The target was a protein from Coriobacteriaceae containing an integration host factor-like helix-two turn-helix domain. Its site was a mostly helical surface where acidic side chains lay alongside a lysine and several hydrophobic residues. The binder was a 116-residue nanobody.

Target sequence: MVPILTEEERRQNLDKALKARRERAEVKTKLSSGEMSVDDVFRLADDGNEAILRMPVESLMRSLPGYALSRAQKLMKRLRIAQSRRIRGLSKRQRNELLKALGGSNEA

Starting nanobody sequence: EVQLVESGGGLVQPGRSLTLSCAASGFTVQLNRMGWYRQAPGKQRELVAAIDYRGIEYADSVKGRFTISRDNAKNSIYLQMNSLRPEDTALYYCAAYDYIGRQQYWGQGTQVTVSS

In silico complex, binder last:
Amino acid sequence: MVPILTEEERRQNLDKALKARRERAEVKTKLSSGEMSVDDVFRLADDGNEAILRMPVESLMRSLPGYALSRAQKLMKRLRIAQSRRIRGLSKRQRNELLKALGGSNEA
Amino acid sequence: EVQLVESGGGLVQPGRSLTLSCAASGFTVQLNRMGWYRQAPGKQRELVAAIDYRGIEYADSVKGRFTISRDNAKNSIYLQMNSLRPEDTALYYCAAYDYIGRQQYWGQGTQVTVSS
Repeated sequence: MVPILTEEERRQNLDKALKARRERAEVKTKLSSGEMSVDDVFRLADDGNEAILRMPVESLMRSLPGYALSRAQKLMKRLRIAQSRRIRGLSKRQRNELLKALGGSNEA
Repeated sequence: EVQLVESGGGLVQPGRSLTLSCAASGFTVQLNRMGWYRQAPGKQRELVAAIDYRGIEYADSVKGRFTISRDNAKNSIYLQMNSLRPEDTALYYCAAYDYIGRQQYWGQGTQVTVSS
């Protein structure tokens, strides 16, 4: 006997996944428009937002103006942040290093 | 559809406390700006307190007496009003600002009356 989820539990899981996807999309839009900064995203993570905690760092960076995939990957490699790293997995030092690098990089 | 539902208003004596609540639906309070405004008879609507992911702002007239807070799980904000004065008498509105849509939303308001 493998399945232990009821139909209501499956519906709830789908709703949570859709909510998380919508919240991540909202944050990405705010990052690209400049309404939200990377520091703001870290505040959401510290406030316990699960959608943000599970967001890949690469995805966060690619949401910023001027950050294509290759630029994001190069910076993550330079900072020794694994390419699959999620926001939950960043140390406070790594957050600070990323903020500093992005602040200098965002002048273009 | 965005809905903001206020509760907690009432008649209280000066010096007493009240807590206002605002439950939001169709809108994520943690990701946007939320606030409390008030309007007394014959006066313009004024900001009382606001909160977003960057911080909290208070009107000078309520600093030290009122506290805004957010409960992300309940998608709600609160206004704890201490040391109430007759000049705090007003209709209090919950407000939400959608940064992306640049749209302000209002509740219907809850009356606070501070009187002997």

All structures and binding outcomes were computed, and none was measured. Numbering was sequential along each chain and followed no antibody scheme. Each trial modified, and was compared with, the best design so far, termed the reference.

Trial 1 introduced Q30M+R54Q. The binder's Gln30 (CDR1) lay against target Leu44 and hydrogen-bonded to Asp47 and Asn49, while its Arg54 (CDR2) formed a salt bridge with target Asp40 and a hydrogen bond to the Glu35 backbone. The model suggested far lower affinity. No reliable pose emerged; removing polar partners of the aspartates was a plausible cause, though neither substitution was isolated.

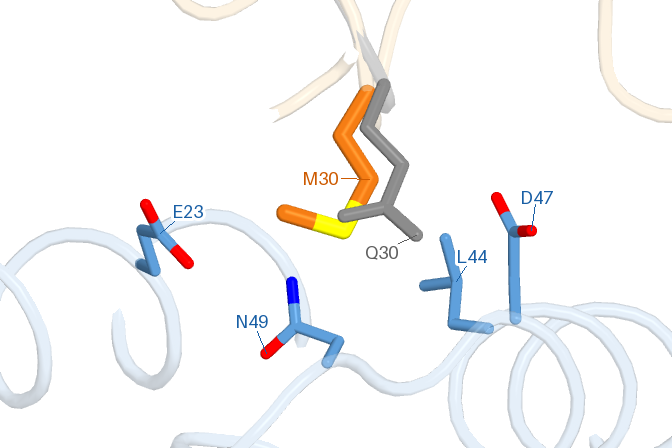
Q30M overlaid on the reference pose near target Leu44, Asp47 and Asn49, with the old side chain gray, the new one orange and target residues blue. In every panel, a dashed line is a polar contact in that particular model; only those that persist from model to model count as bonds in the text.

Trial 2 tested L31H+Y99K. Binder Leu31 (CDR1) nestled among target Glu23, Glu26, Val27 and Leu44, its backbone hydrogen-bonding to Lys30, and binder Tyr99 (CDR3) rested against target Glu35. The predicted grip was far looser. The variant could not be placed with confidence, possibly because histidine suited the hydrophobic Val27 and Leu44 poorly.

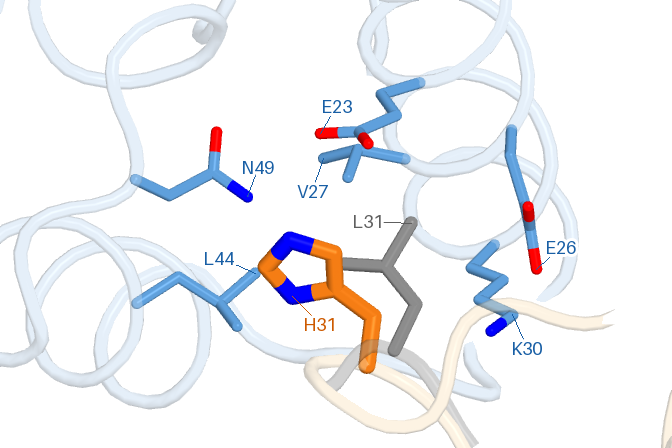
L31H overlaid on the reference pose among target Glu23, Glu26, Val27 and Leu44.

Trial 3, L31P+Y53N, replaced the same leucine and binder Tyr53 (CDR2), which contacted target Met36 and Asp40. Computed affinity came out far behind the reference, with no dependable pose. Proline may have distorted the loop, or asparagine may have covered too little of Met36.

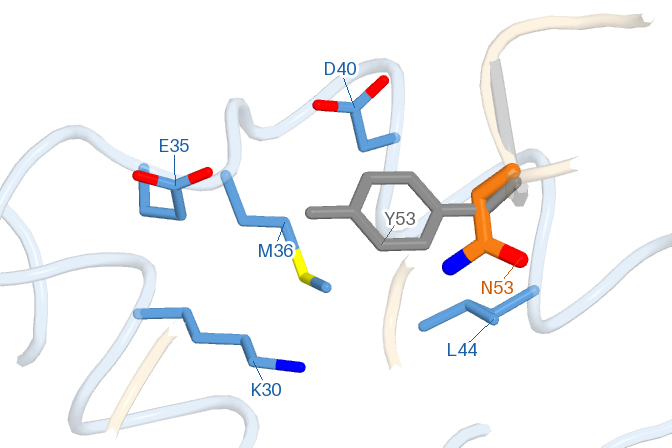
Y53N overlaid on the reference pose near target Met36 and Asp40.

Trial 4, Q30L+L31R, changed both CDR1 residues touching target Leu44. A large affinity loss was predicted, and the binding geometry was unresolved. Leucine could not reproduce glutamine's side-chain hydrogen bonds, and arginine may have brought charge into a hydrophobic contact despite the nearby glutamates.

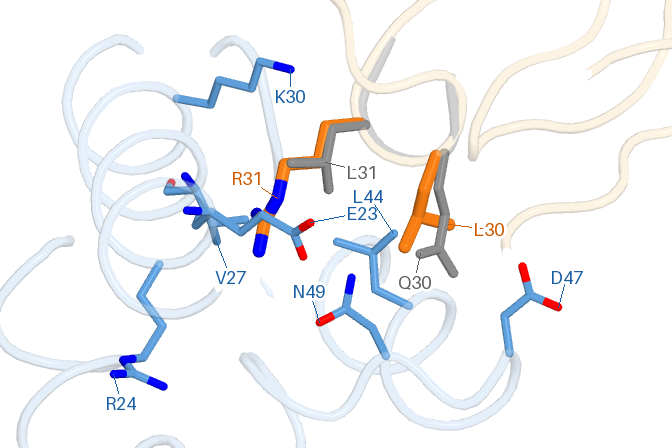
Q30L+L31R overlaid on the reference pose near target Val27, Leu44, Asp47 and Asn49.

Trial 5 made T28K in CDR1, where threonine only grazed target Glu23. With lysine in place, the modelled nanobody plausibly bound far worse. It had no credible pose, and the original contact did not explain why an apparently complementary charge fared so badly.

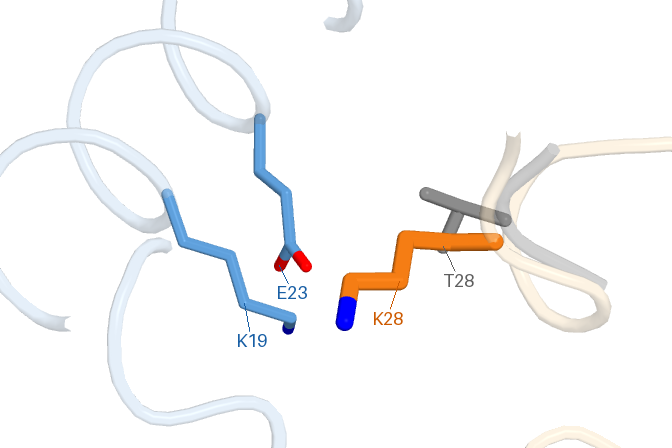
T28K overlaid on the reference pose near target Lys19 and Glu23.

Trial 6, T28N+Y99L, altered the binder residues beside target Glu23 and Glu35, respectively. In the prediction, the variant appeared to bind about as tightly, and it was not retained. Asn28 brushed target Glu23 and Glu26, while Leu99 kept the Glu35 contact. Binder Leu31 lost its backbone hydrogen bond, but binder Asp98 no longer lay near the like-charged target Glu26, changes that may have offset each other.

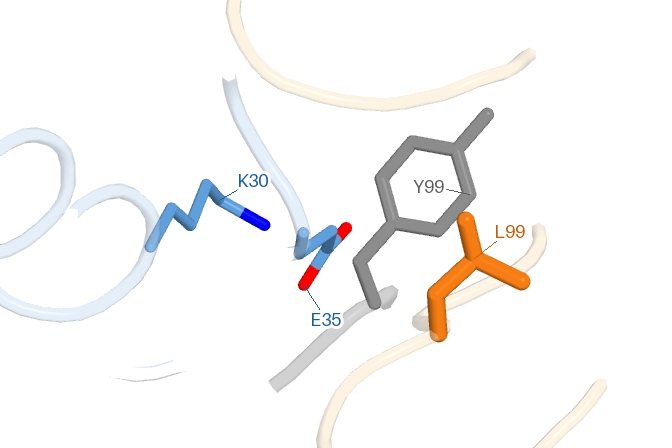
Y99L beside target Lys30 and Glu35.

Trial 7, Y53R, replaced the ring lying against target Met36 and Asp40. The model suggested much lower affinity and gave no trustworthy pose. Aromatic packing apparently mattered more here than a possible charge pair with Asp40.

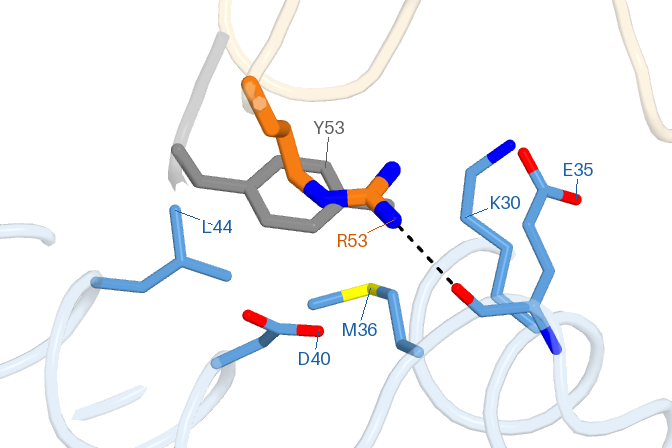
Y53R beside target Met36 and Asp40.

Trial 8 tested R54E+I100Q. Binder Arg54 had paired with target Asp40, and binder Ile100 (CDR3) had leaned on target Thr29 and Lys30. The computed grip was much looser. Placement was uncertain, but glutamate would be expected to repel Asp40.

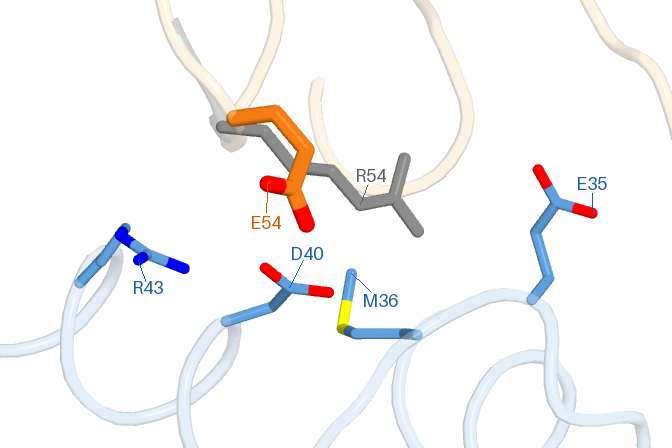
R54E overlaid on the reference pose near target Glu35, Asp40 and Arg43.

Trial 9, R54H, changed only the arginine linking target Asp40 and the Glu35 backbone. Predicted affinity came out behind the reference. His54 hydrogen-bonded to Asp40, but the salt bridge and backbone bond disappeared, as did hydrogen bonds from binder Gln30 and Asn72 to target Asp47. Arginine's reach and charge probably helped seat this wider network.

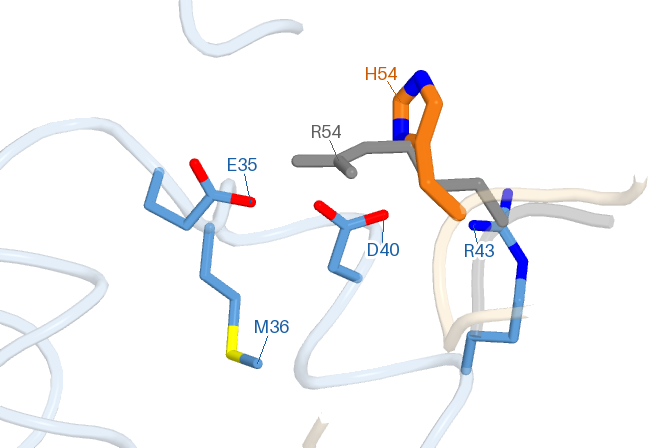
R54H beside target Glu35 and Asp40.

Trial 10, Y53F, removed the hydroxyl from the ring contacting target Met36 and Asp40. An affinity gain was predicted, and this variant replaced the starting design as the reference. Phe53 kept both contacts, so they alone did not explain the gain; shedding the hydroxyl may have lowered the cost of displacing water.

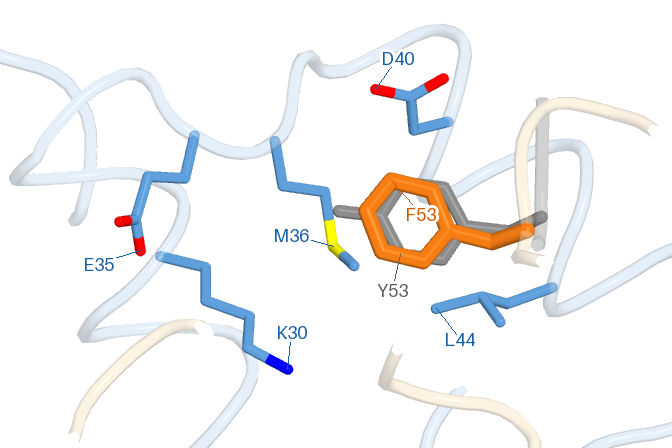
Y53F beside target Met36 and Asp40.

Trial 11 introduced N32S+I100F. Binder Asn32 (CDR1) hydrogen-bonded to target Glu26 and Lys30, while binder Ile100 touched target Thr29 and Lys30. With both replaced, the modelled nanobody plausibly bound much worse, and no pose could be trusted. Serine may have been too short, or phenylalanine too bulky.

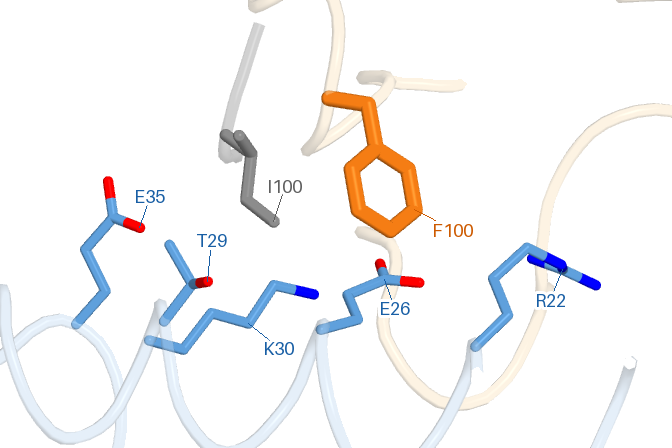
I100F overlaid on the reference pose near target Thr29 and Lys30.

Trial 12, L31K+F53I, changed the leucine against target Val27 and Leu44 and the ring against Met36 and Asp40. The variant appeared in the model to bind far less tightly, without a well-defined position. Burying a charge, losing a flat aromatic face, or both could have been responsible.

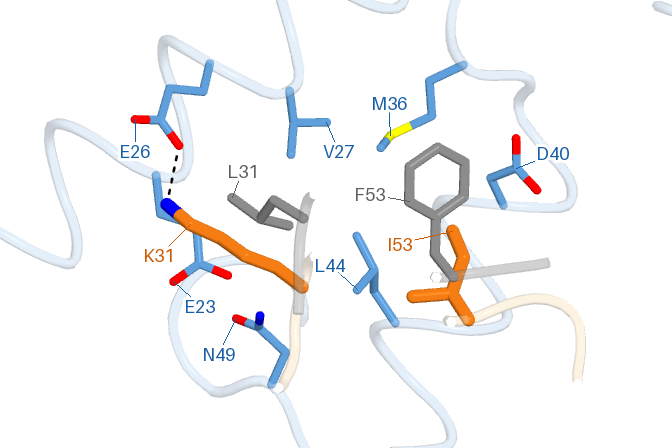
L31K+F53I near target Val27, Met36, Asp40 and Leu44.

Trial 13, F53K+I100T, replaced the same ring and the isoleucine beside target Thr29 and Lys30. The model suggested sharply lower affinity and could not settle the binder's position. Making both hydrophobic contacts more polar probably weakened packing, although their shares were unknown.

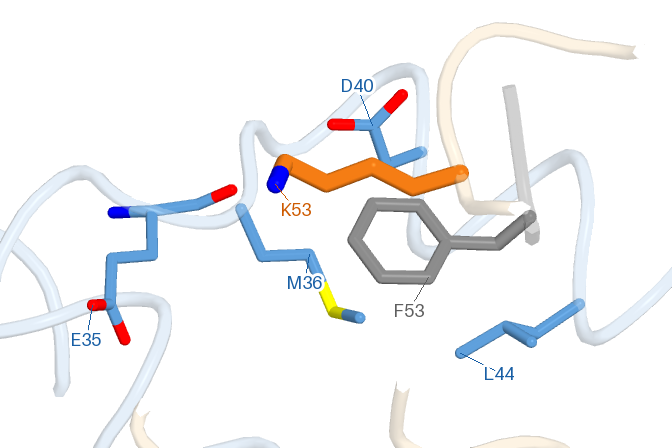
F53K overlaid on the reference pose near target Met36 and Asp40.

Trial 14 tested I100Q alone, at the contact with target Thr29 and Lys30. The predicted grip was looser. Gln100 kept Thr29 but lost Lys30, suggesting that a branched hydrocarbon better matched the lysine's aliphatic stem.

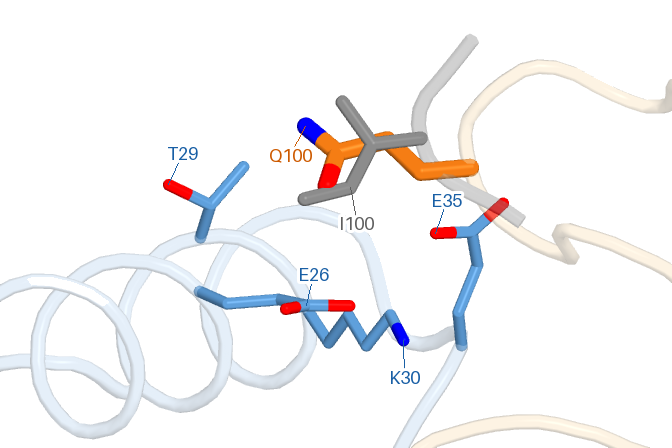
I100Q beside target Thr29 and Lys30.

Trial 15 made T28N+R102K. In this reference, binder Thr28 rested against target Glu23, and binder Arg102 (CDR3) had no persistent target contact. Computed affinity came out ahead, and both substitutions were carried forward. Asn28 hydrogen-bonded to target Glu23, and Lys102 formed a salt bridge with target Glu35. Either could have helped; T28N had brought no net gain alongside Y99L, but neither substitution was tested alone.

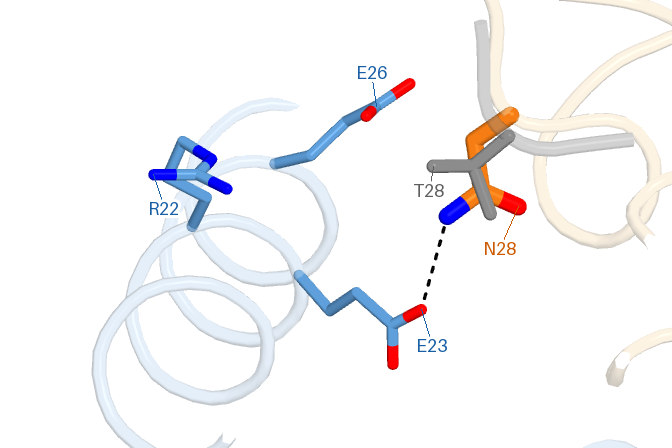
T28N beside target Arg22, Glu23 and Glu26.

Trial 16 introduced Y99I+I100L. Binder Tyr99 now lay against target Lys30, and its neighbor Ile100 against target Thr29 and Lys30. The variant appeared in the prediction to bind more tightly and became the reference. Ile99 contacted both Lys30 and Glu35, while Leu100 preserved its predecessor's contacts. Together, the aliphatic pair may have fitted the stems of these charged side chains better.

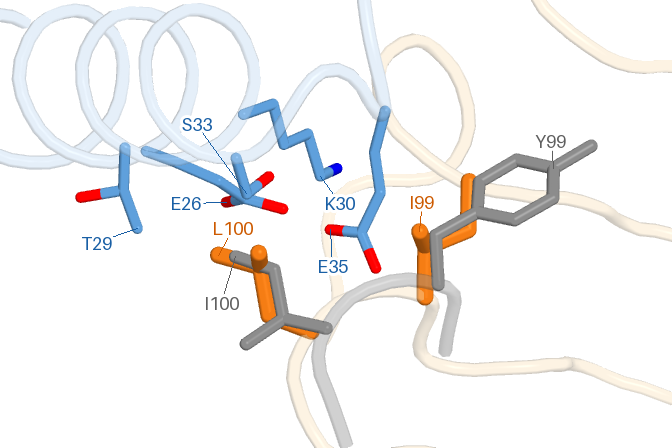
Y99I+I100L beside target Thr29, Lys30 and Glu35.

Trial 17 tested N32S alone, shortening the side chain hydrogen-bonded to target Glu26 and Lys30. With serine in place, the modelled nanobody plausibly bound far worse and lacked a reliable pose. Asparagine's amide, both donor and acceptor, probably spanned these oppositely charged partners as serine could not. This loss might also have sufficed in trial 11, leaving the effect of I100F unknown.

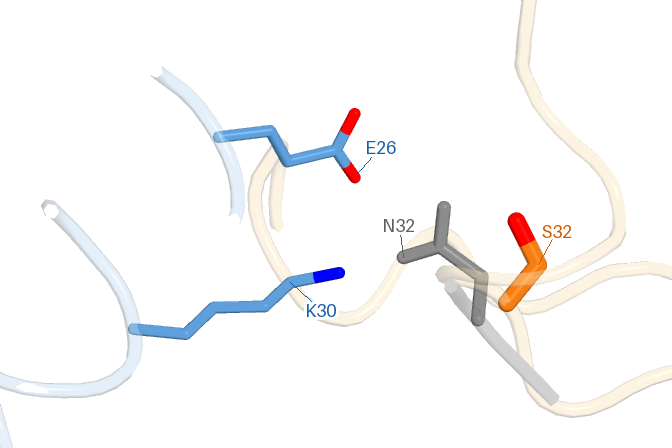
N32S overlaid on the reference pose near target Glu26 and Lys30.

The best design overall came from trial 16 and carried T28N+Y53F+Y99I+I100L+R102K. It was predicted to bind far better than the starting nanobody, with moderate confidence in its modelled interface.

Final sequence: EVQLVESGGGLVQPGRSLTLSCAASGFNVQLNRMGWYRQAPGKQRELVAAIDFRGIEYADSVKGRFTISRDNAKNSIYLQMNSLRPEDTALYYCAAYDILGKQQYWGQGTQVTVSS

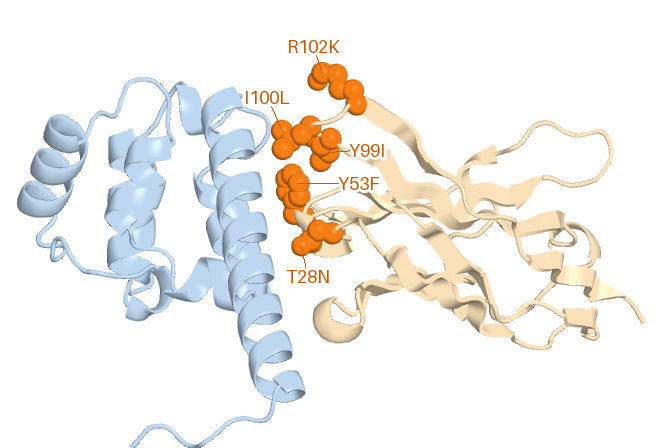
The final complex, with the target pale blue, the binder pale orange and side chains differing from the start as orange spheres.

The predictions favored hydrophobic packing bordered by specific partners for the target's acidic residues. Packing came from binder Leu31 against target Val27 and Leu44, an aromatic ring at binder position 53, preferably phenylalanine, against target Met36, and branched aliphatic residues at binder positions 99 and 100 around target Lys30. Among the binder's polar residues, single substitutions supported Asn32 for target Glu26 and Lys30, and Arg54 for target Asp40. Binder Gln30 and the untested framework residues Arg70 and Asn72 engaged target Asp47, while binder Asn28 and Lys102, favored as a pair, reached target Glu23 and Glu35.

The predictions disfavored shortening binder Asn32 or Arg54, removing the ring at position 53 and making position 100 polar. Replacing binder Gln30 or Leu31 also fared badly, although these were tested only in combinations. Positive charge was no general remedy for this acidic site: every variant with lysine or arginine at binder position 28, 31, 53 or 99 was predicted to bind far worse, whereas the basic residues at positions 54, 70 and 102 each had a carboxylate within reach.